# Side-chain edits in an antibody Fv designed against a PEP-CTERM protein

The target was a PEP-CTERM protein-sorting domain-containing protein from Pseudomonadota, or possibly one domain of it.

Target sequence: MNNFSKIAIAALTFGGSISAASAAGVITNITASGDGLGSFNYTIDDTNRVLDLTKVFNSVDPIVLTFTVEHSTGPGNPYTVKEAVINSSSQLWTDFHYTIGEPDRGNGVVFTQHNNSVLSGFSLDQSSGPRNLDFSGSLASGDPAVTAGFMISPFDPGQGNTMTFTITQAPTIGQVPPVPEPETYAMLLAGLGLMGVMVKGRNSKKSA

Starting Fv, with heavy (HC) and light (LC) chains each numbered sequentially: VH: EVQLVQSGAEVKKPGASVKVSCKASGYTFTDDGMHWVRQAPGQGLEWMGRINPYSGETNYAQKFQGRVTMTRDTSISTAYMELSRLRSDDTAVYYCARGILDYWGQGTLVTVSS VL: QSVLTQPPSVSEAPRQRVTISCSGSSSNIGHLFVHWYQQLPGKAPKLLIYYNNNRAAGVSDRFSGSKSGTSASLAISGLQSEDEADYYCAAQDLFLGTIVFGGGTKLTVL

Folding the sequences together gives this model.
């Protein structure tokens, strides 16, 4: 059942304390937008401070998640985010990036202990920091979903207030072979024998 | 147009190995994962595993761990599936399928009999 | 057994509507998405519906898919004799990282 926990937890280590300025608020809603969006589902378990997210990219354009934060009456621990990410873009990814966006000035939203963040099959790049996670690896379109694990600490906006922040998620596409596959033909198998592909280049097409 | 063309039918004895090929055309071979699915006579579909054609990374169903090997040759846009230590219950049609299984090869019948 | 459960057969008259169910769990249909495949006798499977409710290219709008909780349905309206086939649901299982298929449903148009 807990493949997320198994993969994500193996790399997610909660060390240290929440910083003095950053008891986290309560995330009450998450919406998805952006030209890469195929599908998005989420659940919020505020008792355990866990967000469970799943999303599909239908193109290599970004998906933007918008989080609504309200005042917490509890201890304000960081959220653990567990996320399944699906490449349905018809293009190979060689990198994947998360970036925190702030509609309002001065919010304190960070990836808590960002060096412990993981994305299965990828490595966390040294360019990563408290406001961005950069991963290198590969994910072909239609491969099994990869799972992410990371923590976020959205600033508590105080009683009676709400705030929003975003996390933009985007792949980078890989270098394709320089020669397009000959459009070939190939194909005839029904009693005619099959030849290798030959043909001219053909092209890129996003969905088959 | 996207096409996946598989090697021809094979007859094998128990204990042997079989290697089925799947030649892809009509798209950039390294952009989509390649999956292998088999279907025993009169039975349903059974996923065997996949390969990322760019990296060569594989993921196999537990049932086939230790007996299946999936490889590819990007220079000829061809994926391969090799199943070893064949048994009579490995008799099936073996399909390659790309991506979210949106395009399928024609299937390769492998018969295992003594 | 198959991780996803389908009825072994369904039947309905021409021009009527039929639904084929697919029952899974939180680790597959509940967290992820369902695809549907048609397999005509002697042929490779063909994608009909992907990610719950999107029709594949060239698939008639008589076919539709839906998901609720850990269950999914394929609906076929305006049944034609050419719709007689085996139908499979599929999903990725997040716990194992594998694709799982339903056992298949044979549709007969009476």
């Amino acid at each position: 059942m807990n493949n997320f926990s198994k993969i994500a937890i193996a790399a997610l280590t909660f060390g240290g304390s929440i910083s003095a300025a950053s008891a986290a608020g309560v995330i009450t809603n998450i919406t998805a937008s952006g030209d890469g969006l195929g599908s998005f589902n989420y659940t919020i378990d505020d008792t355990n401070r866990v967000l469970d997210l799943t999303k599909v990219f239908n193109s290599v354009d970004p998906i933007v998640l918008t989080f609504t934060v309200e005042h917490s009456t509890g201890p304000g621990n960081p959220y653990t985010v567990k996320e399944a990410v699906i490449n349905s873009s018809s293009q190979l990814w060689t990198d994947f990036h998360y970036t925190i966006g702030e509609p309002d000035r001065g919010n304190g939203v960070v990836f808590t202990q960002h060096n412990n963040s993981v994305l299965s099959g990828f490595s966390l790049d040294q360019s990563s920091g408290p406001r961005n996670l950069d991963f290198s690896g590969s994910l072909a379109s239609g491969d099994p979903a990869v799972t992410a694990g990371f923590m976020i600490s959205p600033f508590d906006p105080g009683q009676g207030n709400t705030m929003t922040f975003t996390i933009t998620q985007a792949p980078t596409i890989g270098q394709v072979p320089p020669v397009p596959e000959p459009e070939t033909y190939a194909m005839l198998l029904a009693g005619l024998g099959l030849m290798g592909v030959m043909v001219k280049g053909r092209n890129s097409k996003k969905s088959a | 147009e996207v096409q996946l063309v598989q090697s021809g039918a094979e007859v094998k004895k128990p204990g042997a190995s079989v290697k089925v090929s799947c030649k892809a055309s009509g798209y950039t071979f390294t952009d989509d994962g390649m999956h292998w699915v088999r279907q025993a006579p009169g039975q349903g579909l059974e996923w065997m595993g996949r390969i990322n054609p760019y990296s060569g990374e594989t993921n196999y169903a537990q049932k086939f761990q230790g007996r299946v090997t999936m490889t590819r040759d990007t220079s000829i846009s061809t994926a391969y599936m090799e199943l070893s230590r064949l048994r009579s219950d490995d008799t099936a049609v073996y399909y390659c399928a790309r991506g979210i299984l949106d395009y399928w090869g024609q299937g390769t019948l492998v018969t295992v009999s003594s | 057994q198959s991780v996803l459960t389908q009825p072994p057969s369904v039947s309905e008259a021409p021009r009527q509507r039929v639904t084929i169910s697919c029952s899974g769990s939180s680790s597959n249909i509940g967290h992820l998405f369902v695809h549907w495949y048609q397999q005509l006798p002697g042929k490779a499977p063909k994608l009909l519906i992907y990610y719950n409710n999107n029709r594949a290219a060239g698939v008639s709008d008589r076919f539709s898919g839906s998901k609720s909780g850990t269950s999914a349905s394929l609906a076929i309206s305006g049944l034609q004799s050419e719709d007689e086939a085996d139908y499979y649901c599929a999903a990725q299982d997040l716990f194992l990282g594998t694709i799982v298929f339903g056992g298949g449903t044979k549709l007969t148009v009476l």

All structures and binding changes described here were predicted by computation, not observed in experiments.

(1) For binding to the target, HC Gly26Glu was predicted to be neutral. This CDR-H1 position made no lasting contact with the target as either glycine or glutamate. Although the pose shifted, the added carboxylate found no steady partner, which probably explained the lack of effect. The starting design remained the parent sequence.

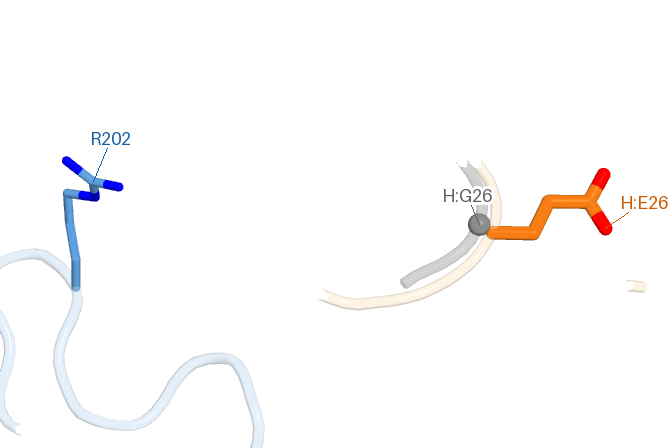
HC Gly26Glu is shown with target Arg202, with the old side chain in gray, the new one in orange and target residues in blue. Here and below, any dashes link polar atoms that lie close in one sampled model; the discussion ignores those that don't recur across predictions.

(2) LC Gln92Ile made the modelled binder far less sticky toward the target. In CDR-L3, the glutamine had rested against target Pro144 and Ala145 and formed a hydrogen bond to the Ala145 backbone. The mutant could not be placed on the target with confidence. Isoleucine has no amide and branches close to the main chain, so it may have both forfeited the bond and fitted poorly against this loop. Gln92 was kept.

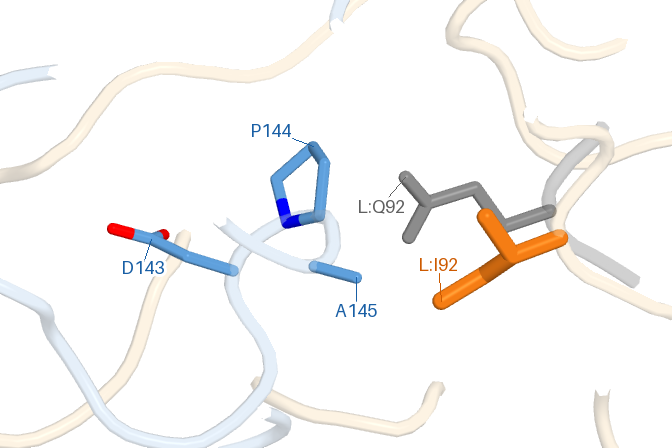
LC Gln92Ile is shown with target Asp143, Pro144 and Ala145.

(3) The next mutant carried LC Phe95Met, which appeared in the model to leave binding unaffected. The CDR-L3 phenylalanine had only grazed target Asn2, and in the shifted pose the methionine made no steady contact. The ring evidently had little to contribute, and the parent sequence was unchanged.

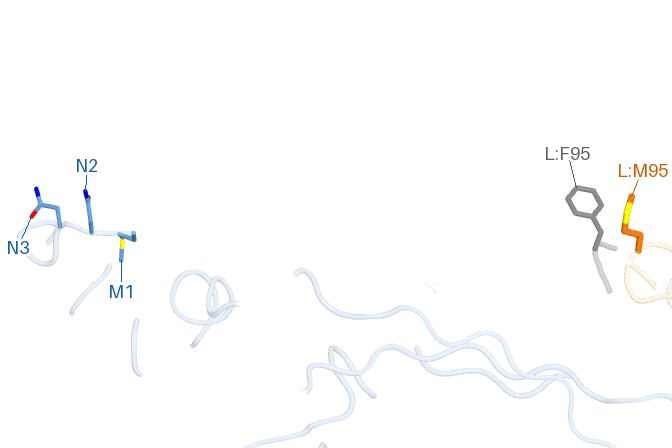
LC Phe95Met is shown with target Met1, Asn2 and Asn3.

(4) The mutant combining HC Gly26Tyr, Arg50Leu and Asn59Leu with LC Phe95Tyr was expected to bind less tightly than the parent sequence. In CDR-H2, Arg50 had lain against target Asp143 and Pro144 and formed a salt bridge with Asp143. In the shifted pose, Leu50 kept only the Pro144 contact. HC residue 59 brushed Pro144 before and after, and neither new tyrosine engaged the target. Loss of the charge pair was the likeliest cause, although no mutant tested Arg50Leu alone. All four edits were dropped.

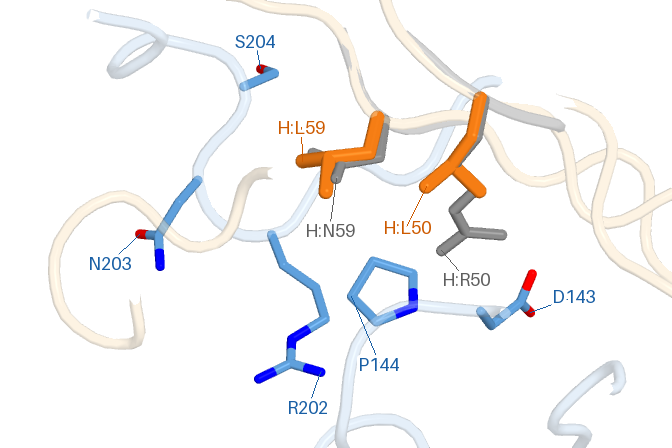
HC Arg50Leu and Asn59Leu are shown with target Asp143, Pro144, Arg202, Asn203 and Ser204, with the old binder laid onto the new pose.

(5) When HC Tyr54Ile was computed against the parent sequence, the outcome was strongly negative for binding. The CDR-H2 tyrosine had packed against target Leu92, Thr94 and Ser138, whereas the mutant gave no reliable pose. Isoleucine is hydrophobic but shorter, and it lacks a flat face. The result suggested that this patch needed the reach and breadth of the ring, and Tyr54 was retained.

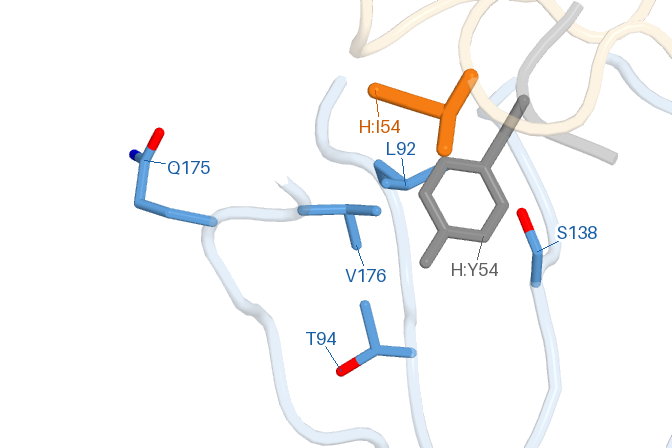
HC Tyr54Ile is shown with target Leu92, Thr94, Ser138, Gln175 and Val176.

(6) HC Tyr103His, compared with the parent sequence, was predicted to preserve affinity. The pose moved, but neither ring at this CDR-H3 position held a contact with the target. A residue can belong to a CDR and still lie outside the working interface. The edit was not carried forward.

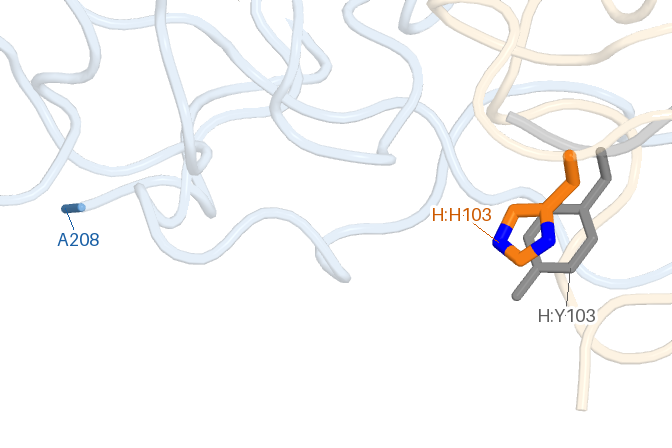
HC Tyr103His is shown with target Ala208.

(7) Together, HC Gly26Trp, Thr30Leu, Asp32Thr and Pro53Val were predicted to be detrimental to binding. Trp26 made no steady contact, and the other three positions each gave up a faint one: residues 30 and 53 with target Ala140, and residue 32 with target Ser90. The more telling changes lay elsewhere. As the pose shifted, HC His35 lost its hydrogen bond to the target Gly142 backbone, and HC Arg50 stopped packing against Asp143. Edits at the rim may therefore have disturbed the central contacts, though no single edit could be blamed. The parent sequence stood.

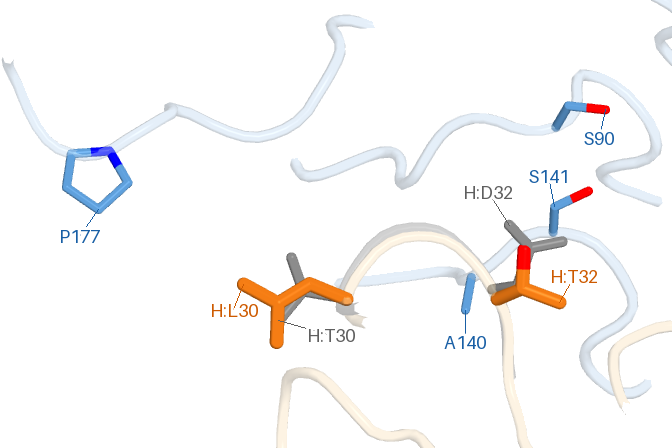
HC Thr30Leu and Asp32Thr are shown with target Ser90, Ala140, Ser141 and Pro177.

(8) HC Thr30Arg and Asn52Arg, combined with LC Phe33Tyr and Tyr51Phe, left the modelled binder much less sticky toward the target. In the parent sequence, HC Asn52 had hydrogen-bonded to target Ser138, while HC Thr30 lay at the edge of Leu92 and Ala140. LC Phe33 had covered the target strand residues Ser39, Thr54, Val56 and Ile86, and LC Tyr51 had covered Val56, Ile86 and Ser88. No dependable complex emerged for the mutant. The long arginines may have crowded the target loops, or the added and removed hydroxyls may have upset the aromatic packing. These possibilities could not be separated, and none of the edits was kept.

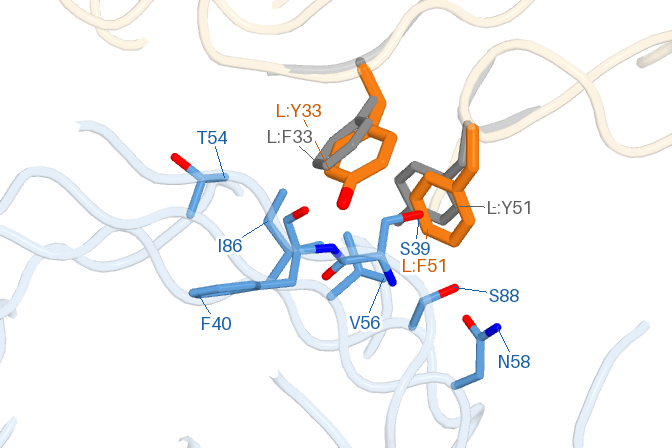
LC Phe33Tyr and Tyr51Phe are shown with target Ser39, Phe40, Thr54, Val56, Asn58, Ile86 and Ser88, with the mutant laid onto the earlier design's pose.

(9) LC His31Phe was modelled next, and it appeared to leave binding essentially unchanged. The CDR-L1 histidine had formed a hydrogen bond to target Asp52 and, through its backbone, another to Thr54. In a shifted pose, phenylalanine lost both and instead lay against Asp52 and Ala84. The new packing presumably made up for the lost polar contacts. His31 stayed in the parent sequence.

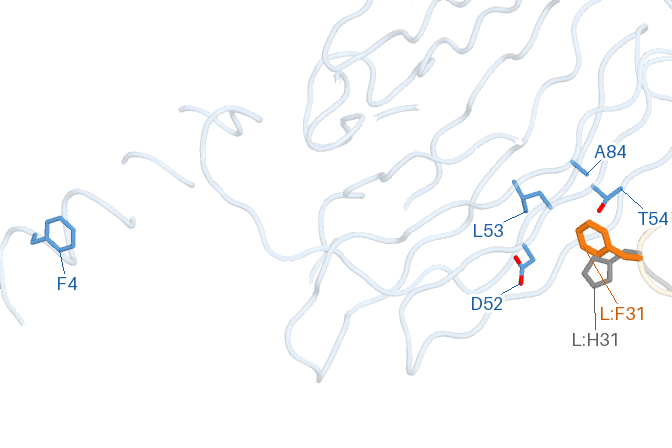
LC His31Phe is shown with target Phe4, Asp52, Leu53, Thr54 and Ala84.

(10) Taken alone, the HC Gly33Ser mutant was expected to bind more tightly than the parent sequence. The CDR-H1 glycine had offered only a backbone-to-backbone hydrogen bond with target Ser141. Serine kept this bond, added hydrogen bonds to the backbone of Ser141, Gly142 and Asp143, and packed against Asp143. The pose shifted, and HC Tyr54 lost its contact with target Thr94. A small side chain seemed to fill space against the target loop that glycine had left empty. This mutant became the parent sequence.

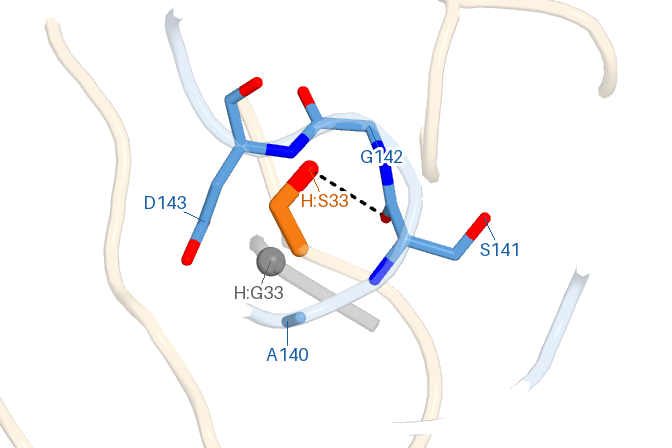
HC Gly33Ser is shown with target Ala140, Ser141, Gly142 and Asp143.

(11) Computed against the new parent sequence, HC Asp31Thr was negative for binding. Both residues at this CDR-H1 position packed against target Gln91 and made a main-chain hydrogen bond with Ser141. Only aspartate also bonded to the backbone of target Leu92. A carboxylate is a good acceptor for a backbone NH, and the threonine hydroxyl probably could not reach the same spot. Asp31 was kept.

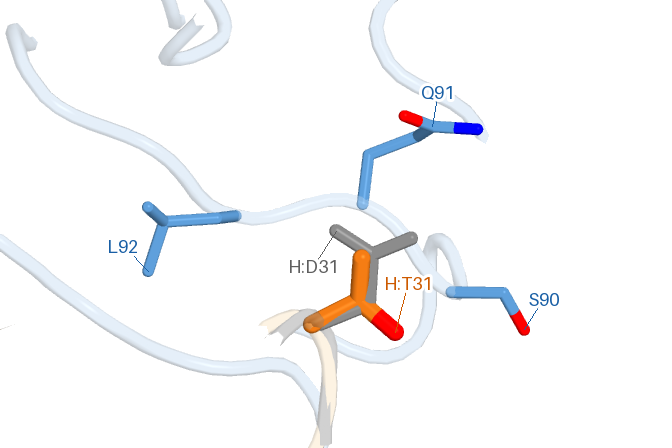
HC Asp31Thr is shown with target Ser90, Gln91 and Leu92, with the old binder laid onto the new pose.

(12) HC Ser33Leu, compared with the parent sequence, was predicted to reduce affinity. Leucine retained the main-chain bond with target Ser141 and traded the serine's other hydrogen bonds for packing against Ala140, Gly142 and Asp143. The pose shifted, and the neighbouring contacts were rearranged. HC His35 moved its hydrogen bond from the Gly142 backbone to that of Asp143, HC Gly99 gained a main-chain bond with Asp143, and HC Ile100 met Gly142. However, Asp143 lost both its salt bridge with HC Arg50 and a hydrogen bond with HC Asn52. Leucine was apparently too bulky to preserve this network, and its new contacts did not compensate. Ser33 was retained.

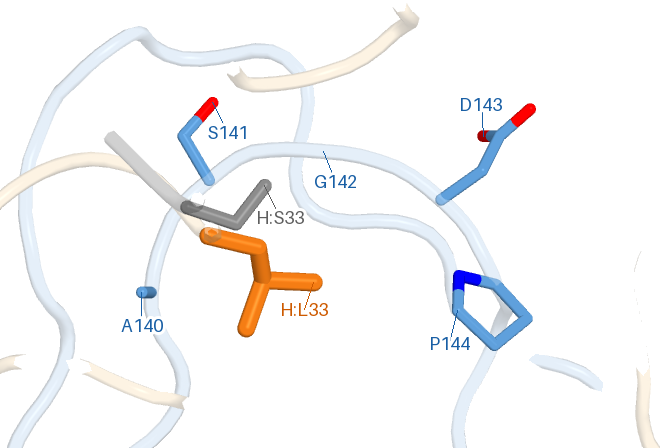
HC Ser33Leu is shown with target Ala140, Ser141, Gly142, Asp143 and Pro144.

(13) For binding to the target, HC Asp32Phe was predicted to be beneficial. The CDR-H1 aspartate had made only glancing contact with target Ser90, Ala140 and Ser141. Phenylalanine packed against Ser90 and Ser141, and HC Tyr54 regained its contact with Thr94. The ring probably helped by spanning two target loops, in a place where the carboxylate had formed no salt bridge or hydrogen bond with the target. The edit joined Ser33 in the parent sequence.

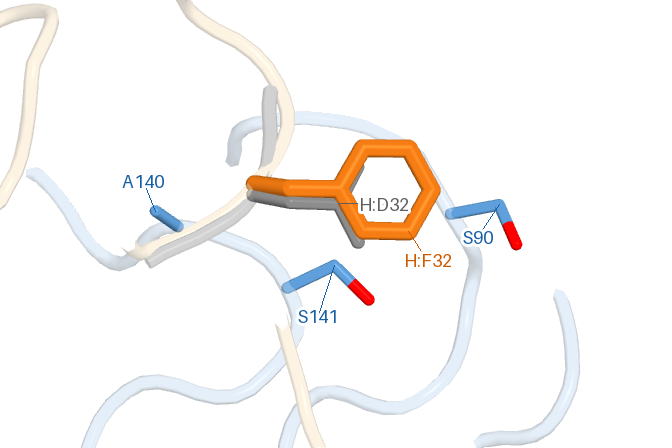
HC Asp32Phe is shown with target Ser90, Ala140 and Ser141.

(14) HC Ser33Ala left the modelled binder about as sticky toward the target as before. Alanine kept the main-chain bond with target Ser141 and packed against Gly142 and Asp143, but lacked the serine's three additional hydrogen bonds. The hydroxyl was therefore dispensable, at least alongside HC Phe32. Read with the glycine and leucine results, this suggested that size mattered most: a small side chain filled the space without displacing the Asp143 contacts. The parent sequence kept Ser33.

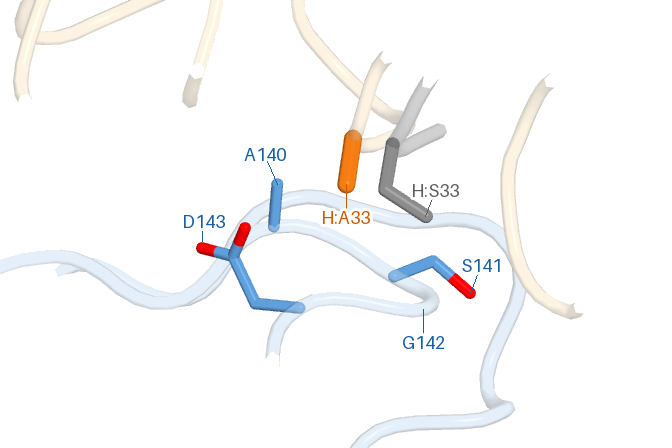
HC Ser33Ala is shown with target Ala140, Ser141, Gly142 and Asp143.

(15) The next mutant combined HC Ser33Arg and Tyr54Leu with LC His31Leu and Gln92Pro, and in the model it appeared to impair binding severely. Its position on the target was too uncertain for contacts to be assigned. In the parent sequence, HC Ser33 had nestled against target residues 141–143. HC Tyr54 had packed against Leu92, Thr94, Ser138 and Pro178 and bonded to the Gln175 backbone. LC His31 had bonded to Asp52 and Thr54, and LC Gln92 had held Pro144 and Ala145. The loss could not be traced to one edit, but it agreed with the earlier costs of adding bulk at HC 33 and replacing HC Tyr54 or LC Gln92. All four edits were discarded.

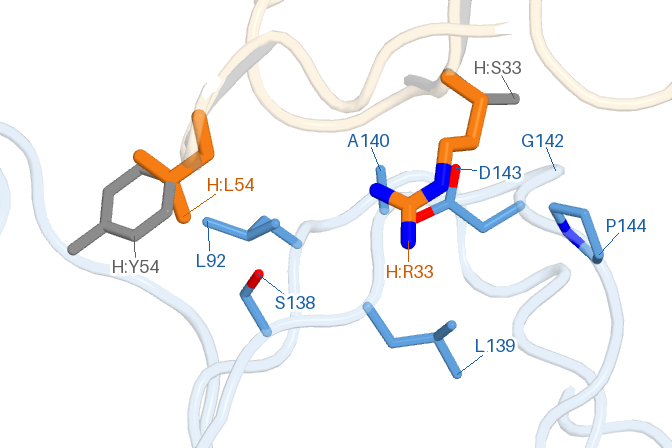
HC Ser33Arg and Tyr54Leu are shown with target Leu92, Ser138, Leu139, Ala140, Gly142, Asp143 and Pro144, with the mutant laid onto the earlier design's pose.

(16) The mutant carrying HC Glu57Asp and Ile100Asp with LC His31Lys and Phe95Glu was expected to bind more tightly than the parent sequence. LC His31 had hydrogen-bonded to target Asp52 and Thr54. Lys31 formed a salt bridge with Asp52, bonded to the Leu53 backbone, and engaged Thr54 through both side chain and main chain. In CDR-H3, Ile100 had merely skimmed target Gly142, whereas Asp100 formed a hydrogen bond to Ser88. HC 57 and LC 95 had no steady contact before or after. The new polar contacts plausibly accounted for the gain, but no edit was tested alone. All four were carried forward.

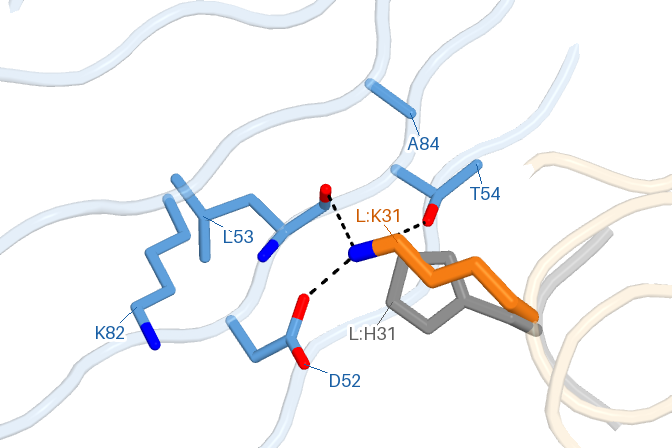
LC His31Lys is shown with target Asp52, Leu53, Thr54, Lys82 and Ala84.

This mutant was the best design overall, with a confidently modelled interface and predicted binding far better than that of the starting Fv. It carried HC Asp32Phe, Gly33Ser, Glu57Asp and Ile100Asp, and LC His31Lys and Phe95Glu.

Final sequence: VH: EVQLVQSGAEVKKPGASVKVSCKASGYTFTDFSMHWVRQAPGQGLEWMGRINPYSGDTNYAQKFQGRVTMTRDTSISTAYMELSRLRSDDTAVYYCARGDLDYWGQGTLVTVSS VL: QSVLTQPPSVSEAPRQRVTISCSGSSSNIGKLFVHWYQQLPGKAPKLLIYYNNNRAAGVSDRFSGSKSGTSASLAISGLQSEDEADYYCAAQDLELGTIVFGGGTKLTVL

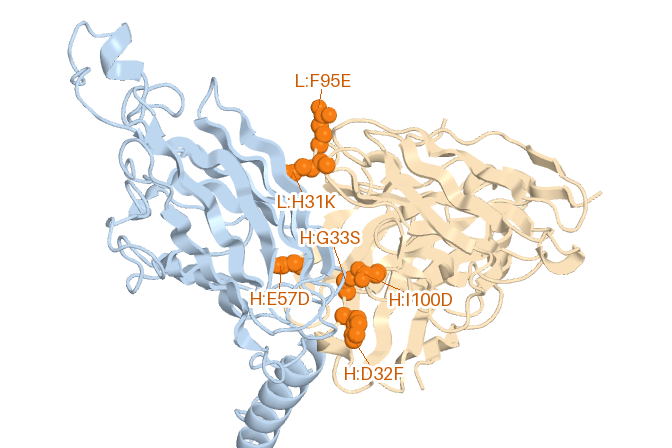
The whole final complex is shown with the target in pale blue, the binder in pale orange and the side chains that differ from the start as orange spheres.

The predictions favored a binder that held the target's 138–145 loop with polar groups and a close fit. This called for a small residue, serine or alanine, at HC 33, with HC His35 bonding to Gly142, HC Arg50 pairing with Asp143, and HC Asn52 bonding to Ser138 and Asp143. The amide of LC Gln92 secured the far end at Ala145. At the neighbouring target loop, the predictions favored HC Asp31 for the Leu92 backbone and aromatic rings at HC 32 and 54 for packing against Ser90 and Leu92, respectively.

On the target strands, the best design kept LC Phe33 and Tyr51 over Val56 and Ile86. It also placed the positive LC Lys31 by Asp52 and the hydrogen-bond acceptor HC Asp100 by Ser88, two choices supported only in combination. Single edits at HC 26, HC 103 and LC 95 made little predicted difference. The changes to avoid, according to the predictions, were a bulky side chain at HC 33, an aliphatic replacement for HC Tyr54 or LC Gln92, loss of the HC Asp31 carboxylate, and edits that broke the salt bridge to target Asp143.